Student: One leucine on a helix of this target touches five side chains of the starting binder. What are the two proteins?

The target, the archaeal UPF0251 protein KGY68_00680: MPRRRRGKRRGRRRGKRRVAKVPDKRVFSPESDEETPTISLKVEEVEALRLVDRENLTQEEAAGEMGVCRKTLWNDLKSARKKVAEALTEGKTIRIEGGSYSLK

The starting 70-residue minibinder: MDEEELEEMAEALRDTAKKLVSKYLGDGDFTAKVKVTDDGSIEIKFKLKNLDSPEVRAFIAFIEAYFSDS

Computed backbone of the complex, before any changes:
């Protein structure tokens, strides 16, 4: 009976594994990564997408969940949707940044 | 910022993009790669497959017009 493995990556706490200069993604080849433009998406923009487009809350409900007024939620949602569409259609990389606020 | 929190947000974004693609293309070929950058940020790259097909090109044009006001 094989022993249980708790996380496979059990010893690689070198803290700099990304500098292997190859973001050897397990999905497909990394050579398509060399010059991908990025789009910055804020944490609140991601949350707006999750609540409205993934969880199907109304904008009023999502604004309540995020603790913001409806206009703020709508602006976040509009910005987020535009960025996702751009990333999908132009092959850009989304980078999640600026995400320092309380989660509910 | 906790790396695990960033990954959860990346997965939510991946799910949102996947739902958008599936809503218009069915089981369209769409992949997402996630990585952590040197400064601890999360990057997500989406790729649509079969870009030469008329259906995928029509979807791209529709999405660009619908979500982009430029």
């Amino acid at each position: 009976m094989p022993r249980r493995r708790r996380g496979k990556r059990r010893g690689r706490r070198r803290g700099k594994r990304r500098v292997a200069k190859v973001p050897d993604k397990r999905v497909f080849s990394p050579e398509s990564d060399e010059e991908t433009p990025t789009i910055s998406l804020k944490v609140e923009e991601v949350e707006a997408l999750r609540l409205v487009d993934r969880e199907n809350l109304t904008q009023e409900e999502a604004a309540g969940e995020m603790g913001v007024c409806r206009k703020t939620l709508w602006n976040d949602l509009k910005s987020a949707r535009k960025k996702v569409a751009e990333a999908l259609t132009e092959g850009k990389t989304i980078r999640i940044e600026g995400g320092s606020y309380s989660l509910k | 910022m906790d790396e695990e929190e960033l990954e959860e947000m990346a997965e939510a974004l991946r799910d949102t993009a996947k739902k958008l693609v599936s809503k218009y293309l069915g089981d369209g070929d769409f992949t997402a790669k996630v990585k952590v950058t040197d400064d601890g940020s999360i990057e997500i790259k989406f790729k649509l497959k079969n870009l030469d097909s008329p259906e995928v090109r029509a979807f791209i044009a529709f999405i660009e017009a619908y979500f982009s006001d430029s």

Tutor: That leucine is the target's Leu88. The binder's two helices lie against the target's helices, while its second strand pairs with the target strand carrying Ile94, Arg95 and Ile96. All structures and binding effects here are computed, not measured.

Student: Taking the start as the parent sequence, would p.Ile42Leu with p.Lys47Arg make the binder better?

Tutor: Probably, yes, and this mutant becomes the parent sequence. On the second strand, Leu42 keeps its backbone hydrogen bond to target Ile96 and now packs against that residue too. Arg47 makes no lasting contact, so the leucine's fit is the likelier cause.

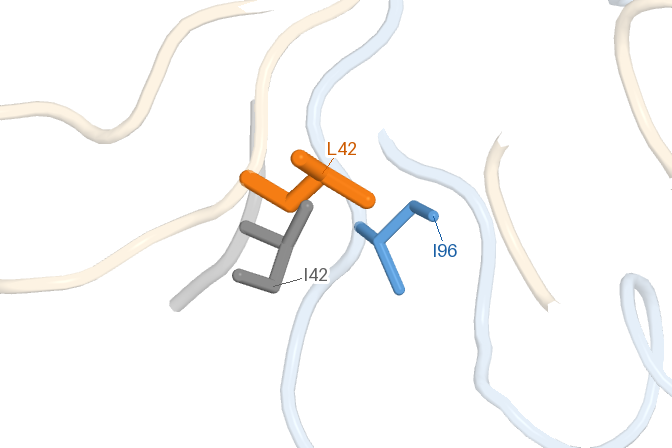
Edit p.Ile42Leu beside target Ile96, with the old side chain gray, the new one orange and target residues blue. Here and below, any dashes link polar atoms that lie close in one sampled model; the description keeps to bonds found in a majority of the models.

Student: Does p.Glu3Asn with p.Ile63Leu sacrifice binding strength?

Tutor: Yes, predicted strength falls. Position 3 is off the interface, and Leu63, on the second helix, meets target Ala85 and Thr89 as isoleucine does. Binder Phe30 loses target Leu88, but the edited residues' contacts don't explain the decline.

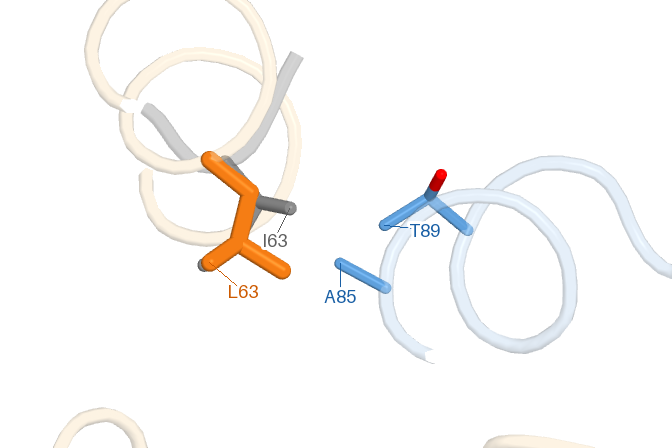
Edit p.Ile63Leu with target Ala85 and Thr89.

Student: Does p.Ser41Asp with p.Lys45Ile weaken the interaction?

Tutor: Yes, severely in the prediction, which finds no reliable placement for the binder. In the parent's pairing strand, Ser41 hydrogen-bonds to target Arg95, and Lys45 grazes target Thr36, Gly91 and Thr93. Aspartate suits strands poorly, but either edit could be responsible.

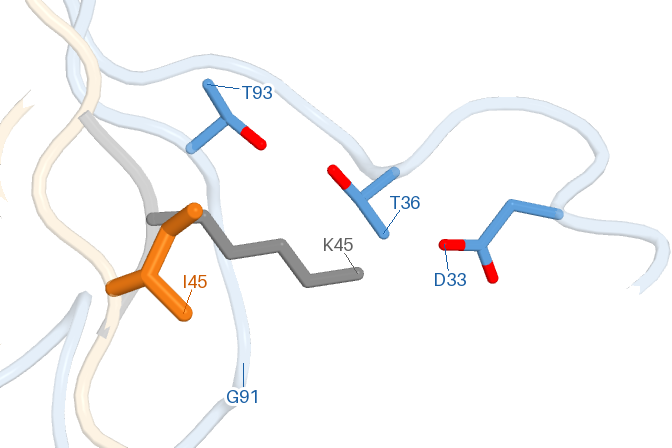
Edit p.Lys45Ile overlaid on the parent's pose, near target Asp33, Thr36, Gly91 and Thr93.

Student: Does p.Glu3Asp with p.Ala12Ser render the binder less effective?

Tutor: Yes, it is predicted to be less effective. Asp3 makes no steady contact, and Ser12 rests on target Arg50 just as alanine does. Both edits may cost the first helix some stability without adding contacts of their own.

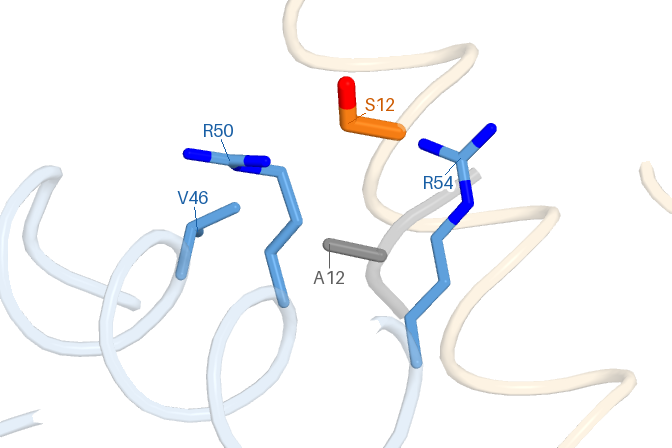
Edit p.Ala12Ser near target Val46, Arg50 and Arg54.

Student: Does p.Ala12Thr with p.Asp15Thr leave binding unchanged?

Tutor: No, predicted binding goes up, giving a new parent sequence. The pose shifts, and Thr12 reaches beyond target Arg50 to Val46, Leu49 and Arg54, hydrogen-bonding to the last. Thr15 still touches that arginine but gives up aspartate's salt bridge. Threonine's methyl group, which serine lacks, may supply useful packing at position 12.

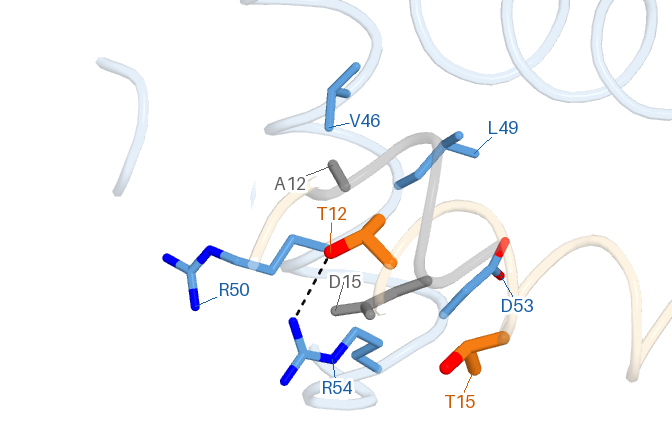
Edits p.Ala12Thr and p.Asp15Thr with target Val46, Leu49, Arg50, Asp53 and Arg54.

Student: Does the mutant with p.Leu13Tyr, p.Phe30Leu, p.Phe46Leu and p.Phe67Met hold the target more tightly?

Tutor: Seemingly not; it is predicted far worse, with no trustworthy pose. The parent's Leu13 touches target Leu41, its Phe30 and Phe46 touch target Leu88, and its Phe67 touches target Lys82. Removing three rings while enlarging a leucine may upset both core and interface.

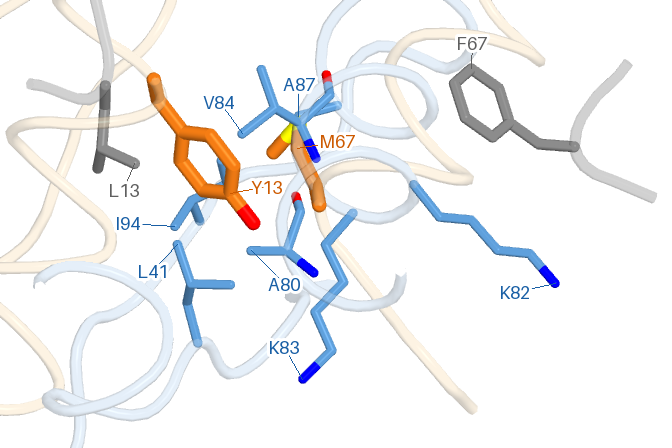
Edits p.Leu13Tyr and p.Phe67Met overlaid on the parent's pose, near target Leu41, Lys82, Val84 and Ile94.

Student: Would p.Leu20Trp, p.Leu42His, p.Glu43Arg and p.Lys45Met make it better?

Tutor: Probably not; it looks far worse and has no dependable modelled pose. The parent's Leu20 sits against target Val84, Ala85 and Leu88. Along its pairing strand, Leu42 meets target Ile96, Glu43 meets target Thr93 and Arg95, and Lys45 forms a salt bridge with target Asp33. With so much altered, no single edit takes the blame.

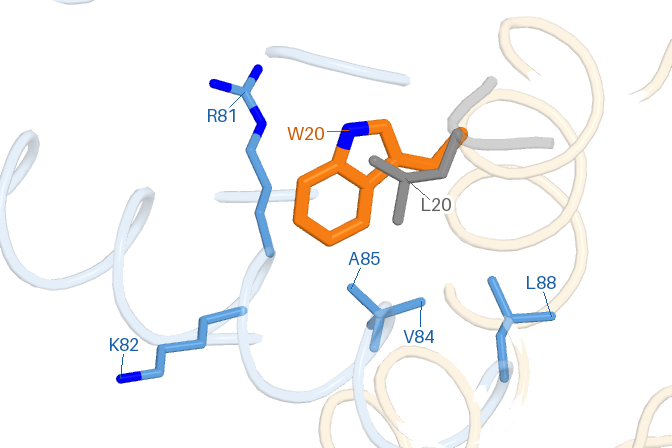
Edit p.Leu20Trp overlaid on the parent's pose, near target Val84, Ala85 and Leu88.

Student: Do p.Phe30Trp, p.Ile44Val and p.Ile60Lys sacrifice binding strength?

Tutor: No, predicted strength improves, and all three enter the parent sequence. Trp30 only brushes target Leu88, Val44 keeps its backbone bond to target Ile94 but loses the packing, and Lys60 takes over isoleucine's contact with target Thr89. The gain may be indirect, since binder Leu13 now reaches target Ile94 and binder Phe46 reaches target Val84.

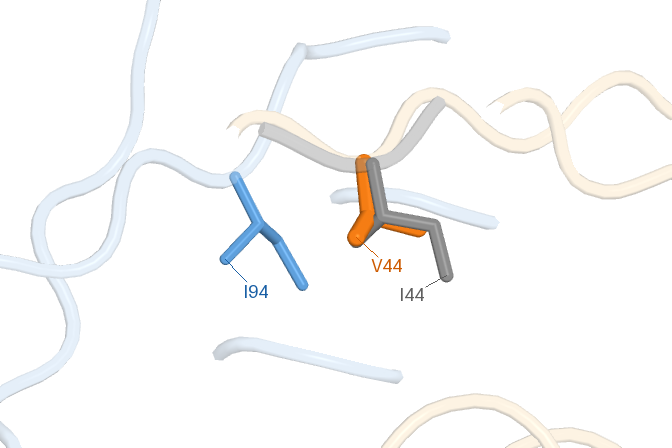
Edit p.Ile44Val beside target Ile94.

Student: Do p.Met1Tyr, p.Glu8Phe, p.Thr37Tyr and p.Leu42Glu weaken the interaction?

Tutor: Yes, the modelled interaction weakens greatly. Neither tyrosine finds a steady partner, and Phe8 trades glutamate's bonds with target Arg54 for contact with target Arg50. In a shifted pose, Glu42 leaves target Ile96 to bond with target Arg26 and Val27. A charge probably suits that greasy strand position poorly.

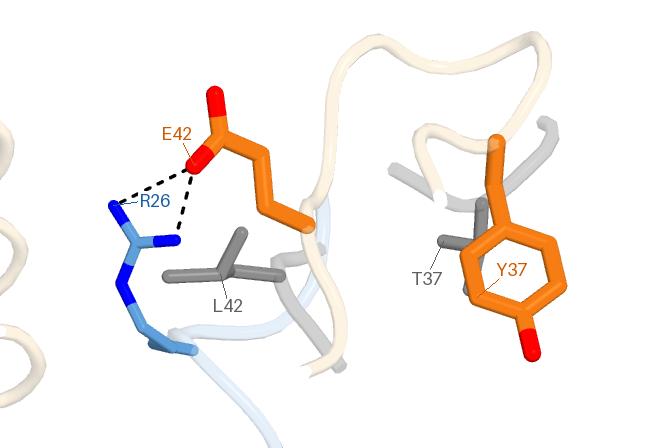
Edits p.Leu42Glu and p.Thr37Tyr, with target Arg26.

Student: Do p.Asp39His, p.Phe46Met, p.Lys60Arg and p.Phe67Leu render it less effective?

Tutor: Yes, by the prediction. His39 loses a loop salt bridge to target Arg95, Arg60 scarcely reaches target Thr89, and Leu67 keeps target Lys82 but not Arg81 or Ala85. Met46 adds target Ile94 and a backbone bond to target Lys92, yet the pose moves, and binder Leu20, Val21 and Phe59 come off target Leu88.

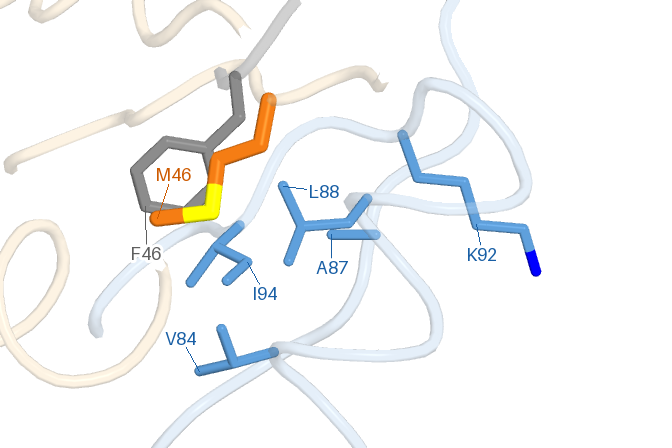
Edit p.Phe46Met with target Val84, Ala87, Leu88, Lys92 and Ile94.

Student: Do p.Val44Tyr, p.Phe46Trp and p.Ile63Asp leave binding unchanged?

Tutor: No, predicted binding drops sharply, and no convincing pose emerges. Larger rings may crowd the strand where the parent's Val44 bonds to target Ile94 and its Phe46 fits target Val84, Ala87 and Leu88. Asp63 would also put a charge against target Ala85 and Thr89.

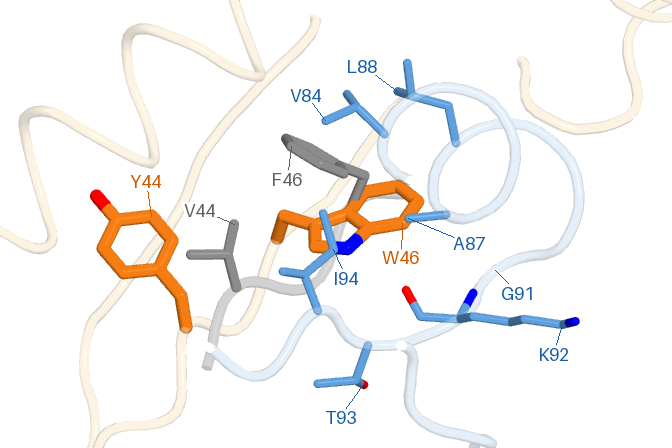
Edits p.Phe46Trp and p.Val44Tyr overlaid on the parent's pose, near target Val84, Ala87, Leu88 and Ile94.

Student: Does the mutant with p.Glu5Asp, p.Glu8His, p.Glu43Arg and p.Phe46Ile hold on more tightly?

Tutor: Seemingly not; its modelled grip loosens and the pose shifts. Asp5 loses a hydrogen bond to target Tyr101, and His8 loses the salt bridge to target Arg54. Arg43 pairs with target Glu34 but faces a like charge in target Arg95, glutamate's former partner. Ile46 retains only target Leu88.

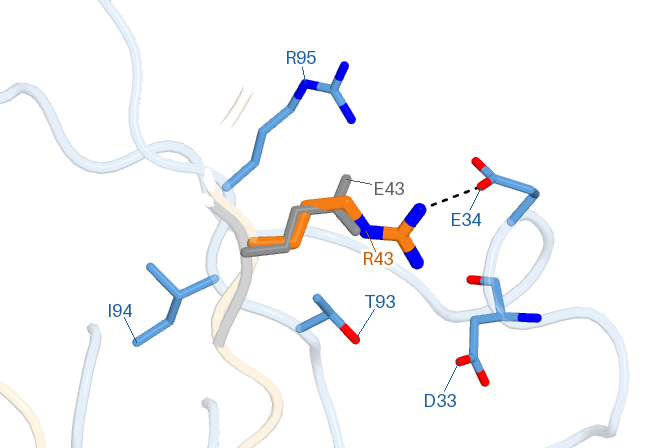
Edit p.Glu43Arg with target Asp33, Glu34, Thr93 and Arg95.

Student: Would p.Met9Tyr with p.Phe59Gln make the binder better?

Tutor: Probably not; it looks far worse. Tyr9 keeps methionine's contacts with target Val46 and Ile96, whereas Gln59, on the second helix, loses target Leu88 and Thr89. Stripping that hydrophobic cover is the more visible suspect, though tyrosine's bulk may contribute.

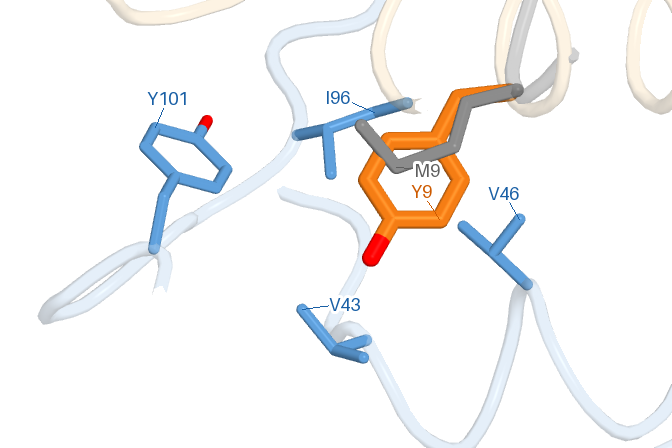
Edit p.Met9Tyr with target Val43, Val46, Ile96 and Tyr101.

Student: Do p.Thr16Trp, p.Lys35Arg, p.Ser41Thr and p.Ser70Gln sacrifice binding strength?

Tutor: No, computed strength rises, and this becomes the parent sequence. Trp16, on the first helix, keeps target Leu49 and Val84, packs against target Asp53 instead of hydrogen-bonding to it, and reaches target Arg81, bonding to its backbone. The ring plausibly fills spare room there. Terminal Gln70 also gains target Lys78, Thr41 touches target Arg95 without serine's hydrogen bond, and Arg35 stays clear.

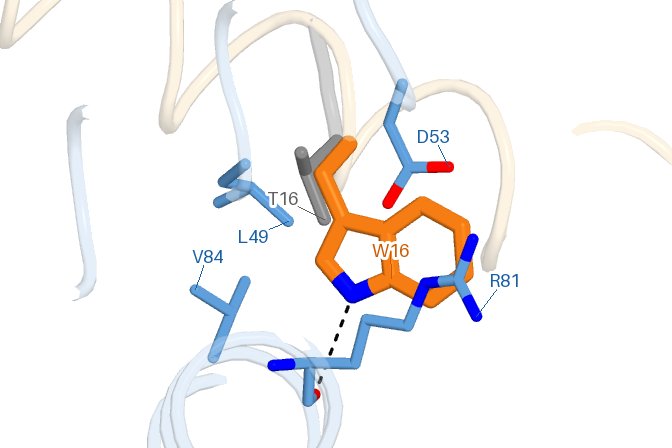
Edit p.Thr16Trp with target Leu49, Asp53, Arg81 and Val84.

Student: Does p.Glu11Ala with p.Leu20Trp weaken the interaction?

Tutor: Yes, the model has it weakening. Ala11 nearly loses touch with target Arg54, and Trp20 gives up leucine's contacts with target Ala85 and Leu88. Both mutants carrying Trp20 fare badly, suggesting the ring doesn't fit.

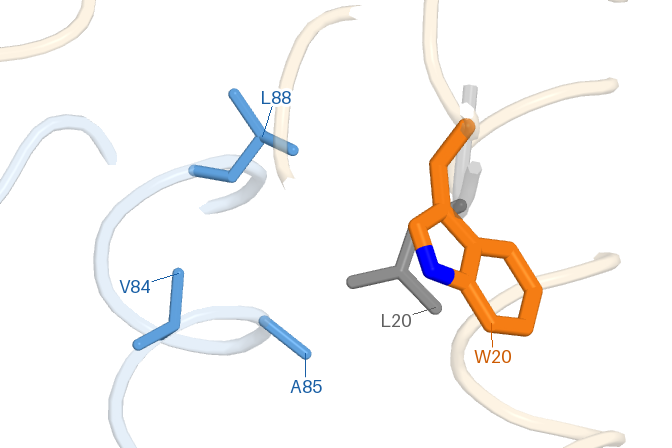
Edit p.Leu20Trp near target Val84, Ala85 and Leu88.

Student: Do p.Glu8Arg, p.Ala17Ser and p.Phe59Trp render the binder less effective?

Tutor: Yes, much less in the prediction. Arg8 loses glutamate's bonds with target Arg54 and lands near target Arg50, where repulsion is likely. Ser17 and Trp59 still touch target Leu88, but the pose shifts, and binder Trp16 loses its bond to target Arg81.

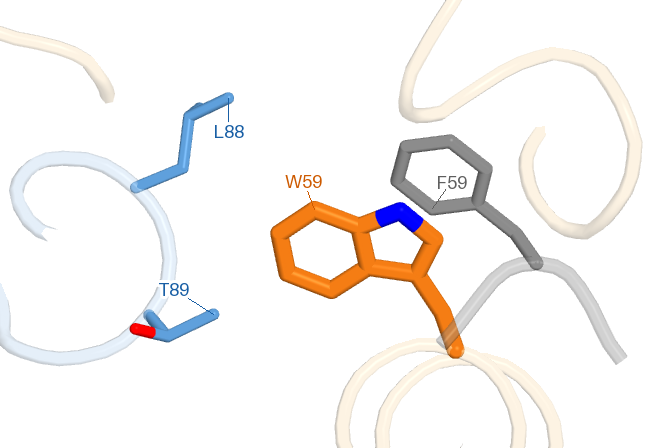
Edit p.Phe59Trp with target Leu88 and Thr89.

Student: Do p.Glu4Ala, p.Val21Lys and p.Lys45His leave binding unchanged?

Tutor: No, computed binding falls steeply. Position 4 stays off the interface, and His45 swaps target Thr36 for Gly91 and Thr93. Lys21 hardly meets target Leu88, which also loses binder Ala17 and Phe59 as the pose moves. A charge may be unwelcome beside that leucine.

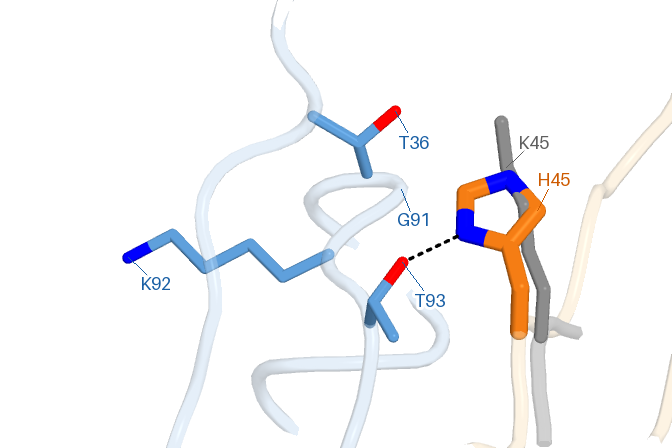
Edit p.Lys45His with target Thr36, Gly91, Lys92 and Thr93.

Student: Does the mutant with p.Glu4Arg and p.Lys33Arg hold on more tightly?

Tutor: Seemingly not; its predicted grip stays similar, so the parent sequence stands. Neither position, on the first helix and first strand respectively, steadily touches the target before or after.

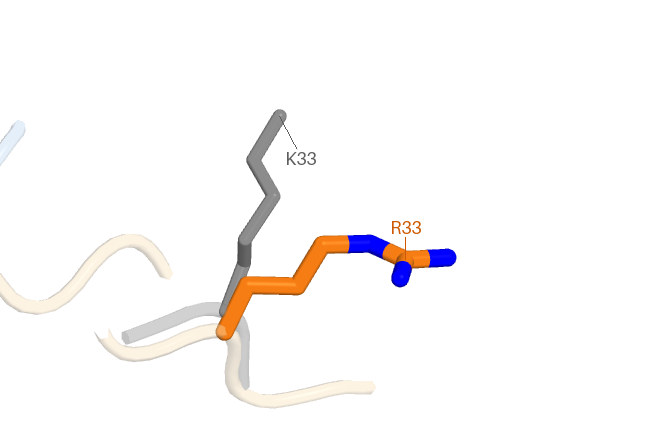
Edit p.Lys33Arg, with no target residue near enough to draw.

Student: Would p.Arg14Tyr with p.Thr15Trp make the binder better?

Tutor: Probably not; it looks worse. Tyr14 finds target Pro23, and Trp15 adds target Asp53 to Arg54. But the pose shifts: binder Glu8 loses its backbone bond to target Arg54, Glu11 leaves that arginine, and binder Leu13 leaves target Ile94. The new contacts may come at the expense of better ones.

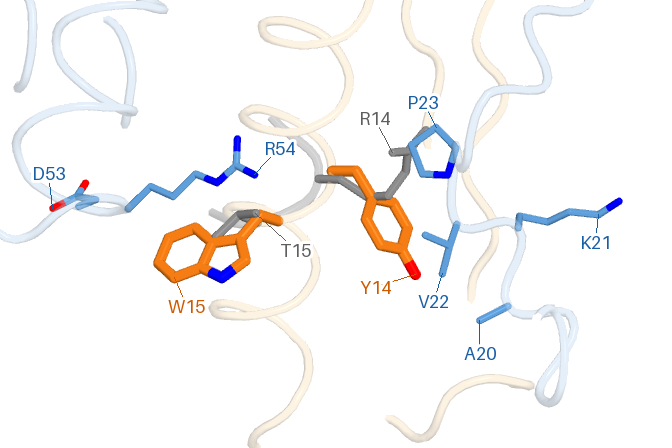
Edits p.Thr15Trp and p.Arg14Tyr with target Pro23, Asp53 and Arg54.

Student: Which design comes out best overall?

Tutor: The mutant that introduces Trp16, with all the edits retained before it. It is predicted to bind far better than the start, with a confidently modelled interface.

Its sequence: MDEEELEEMAETLRTWAKKLVSKYLGDGDWTAKVRVTDDGTLEVKFRLKNLDSPEVRAFKAFIEAYFSDQ

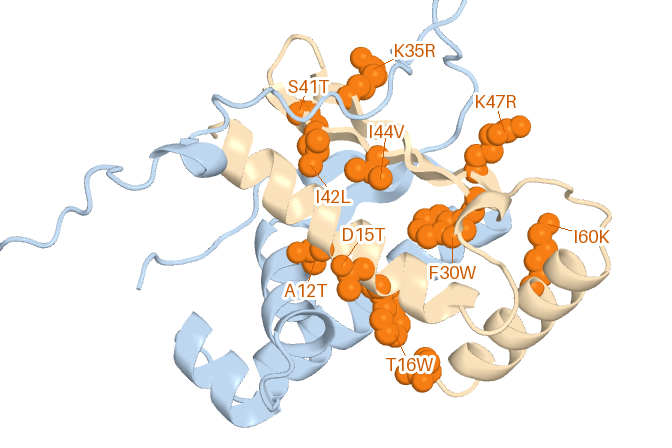
The final complex, with the target pale blue, the binder pale orange and side chains that differ from the start as orange spheres.

Student: What does this target want from a binder?

Tutor: Every mutant combines edits, so single preferences are inferences. The predictions favor hydrophobic cover over target Leu88 and its neighbors, from binder Ala17, Leu20, Val21, Phe46, Leu48, Phe59, Ile63 and Phe67. They favor strand pairing with target Ile94 and Ile96 through compact, nonpolar Val44 and Leu42, with binder Met9 and Leu13 packed alongside and Lys45 facing target Thr36.

On the binder's first helix, they favor threonine at 12 and 15, and tryptophan at 16 to span target Leu49, Arg81 and Val84. Binder Glu8 and Glu43 supply negative charge for target Arg54 and Arg95.

They disfavor reversing those two charges, putting polar or charged side chains at binder positions 21, 42, 59 or 63, replacing Phe46 or Lys45, and adding large rings at 15, 20 or 44.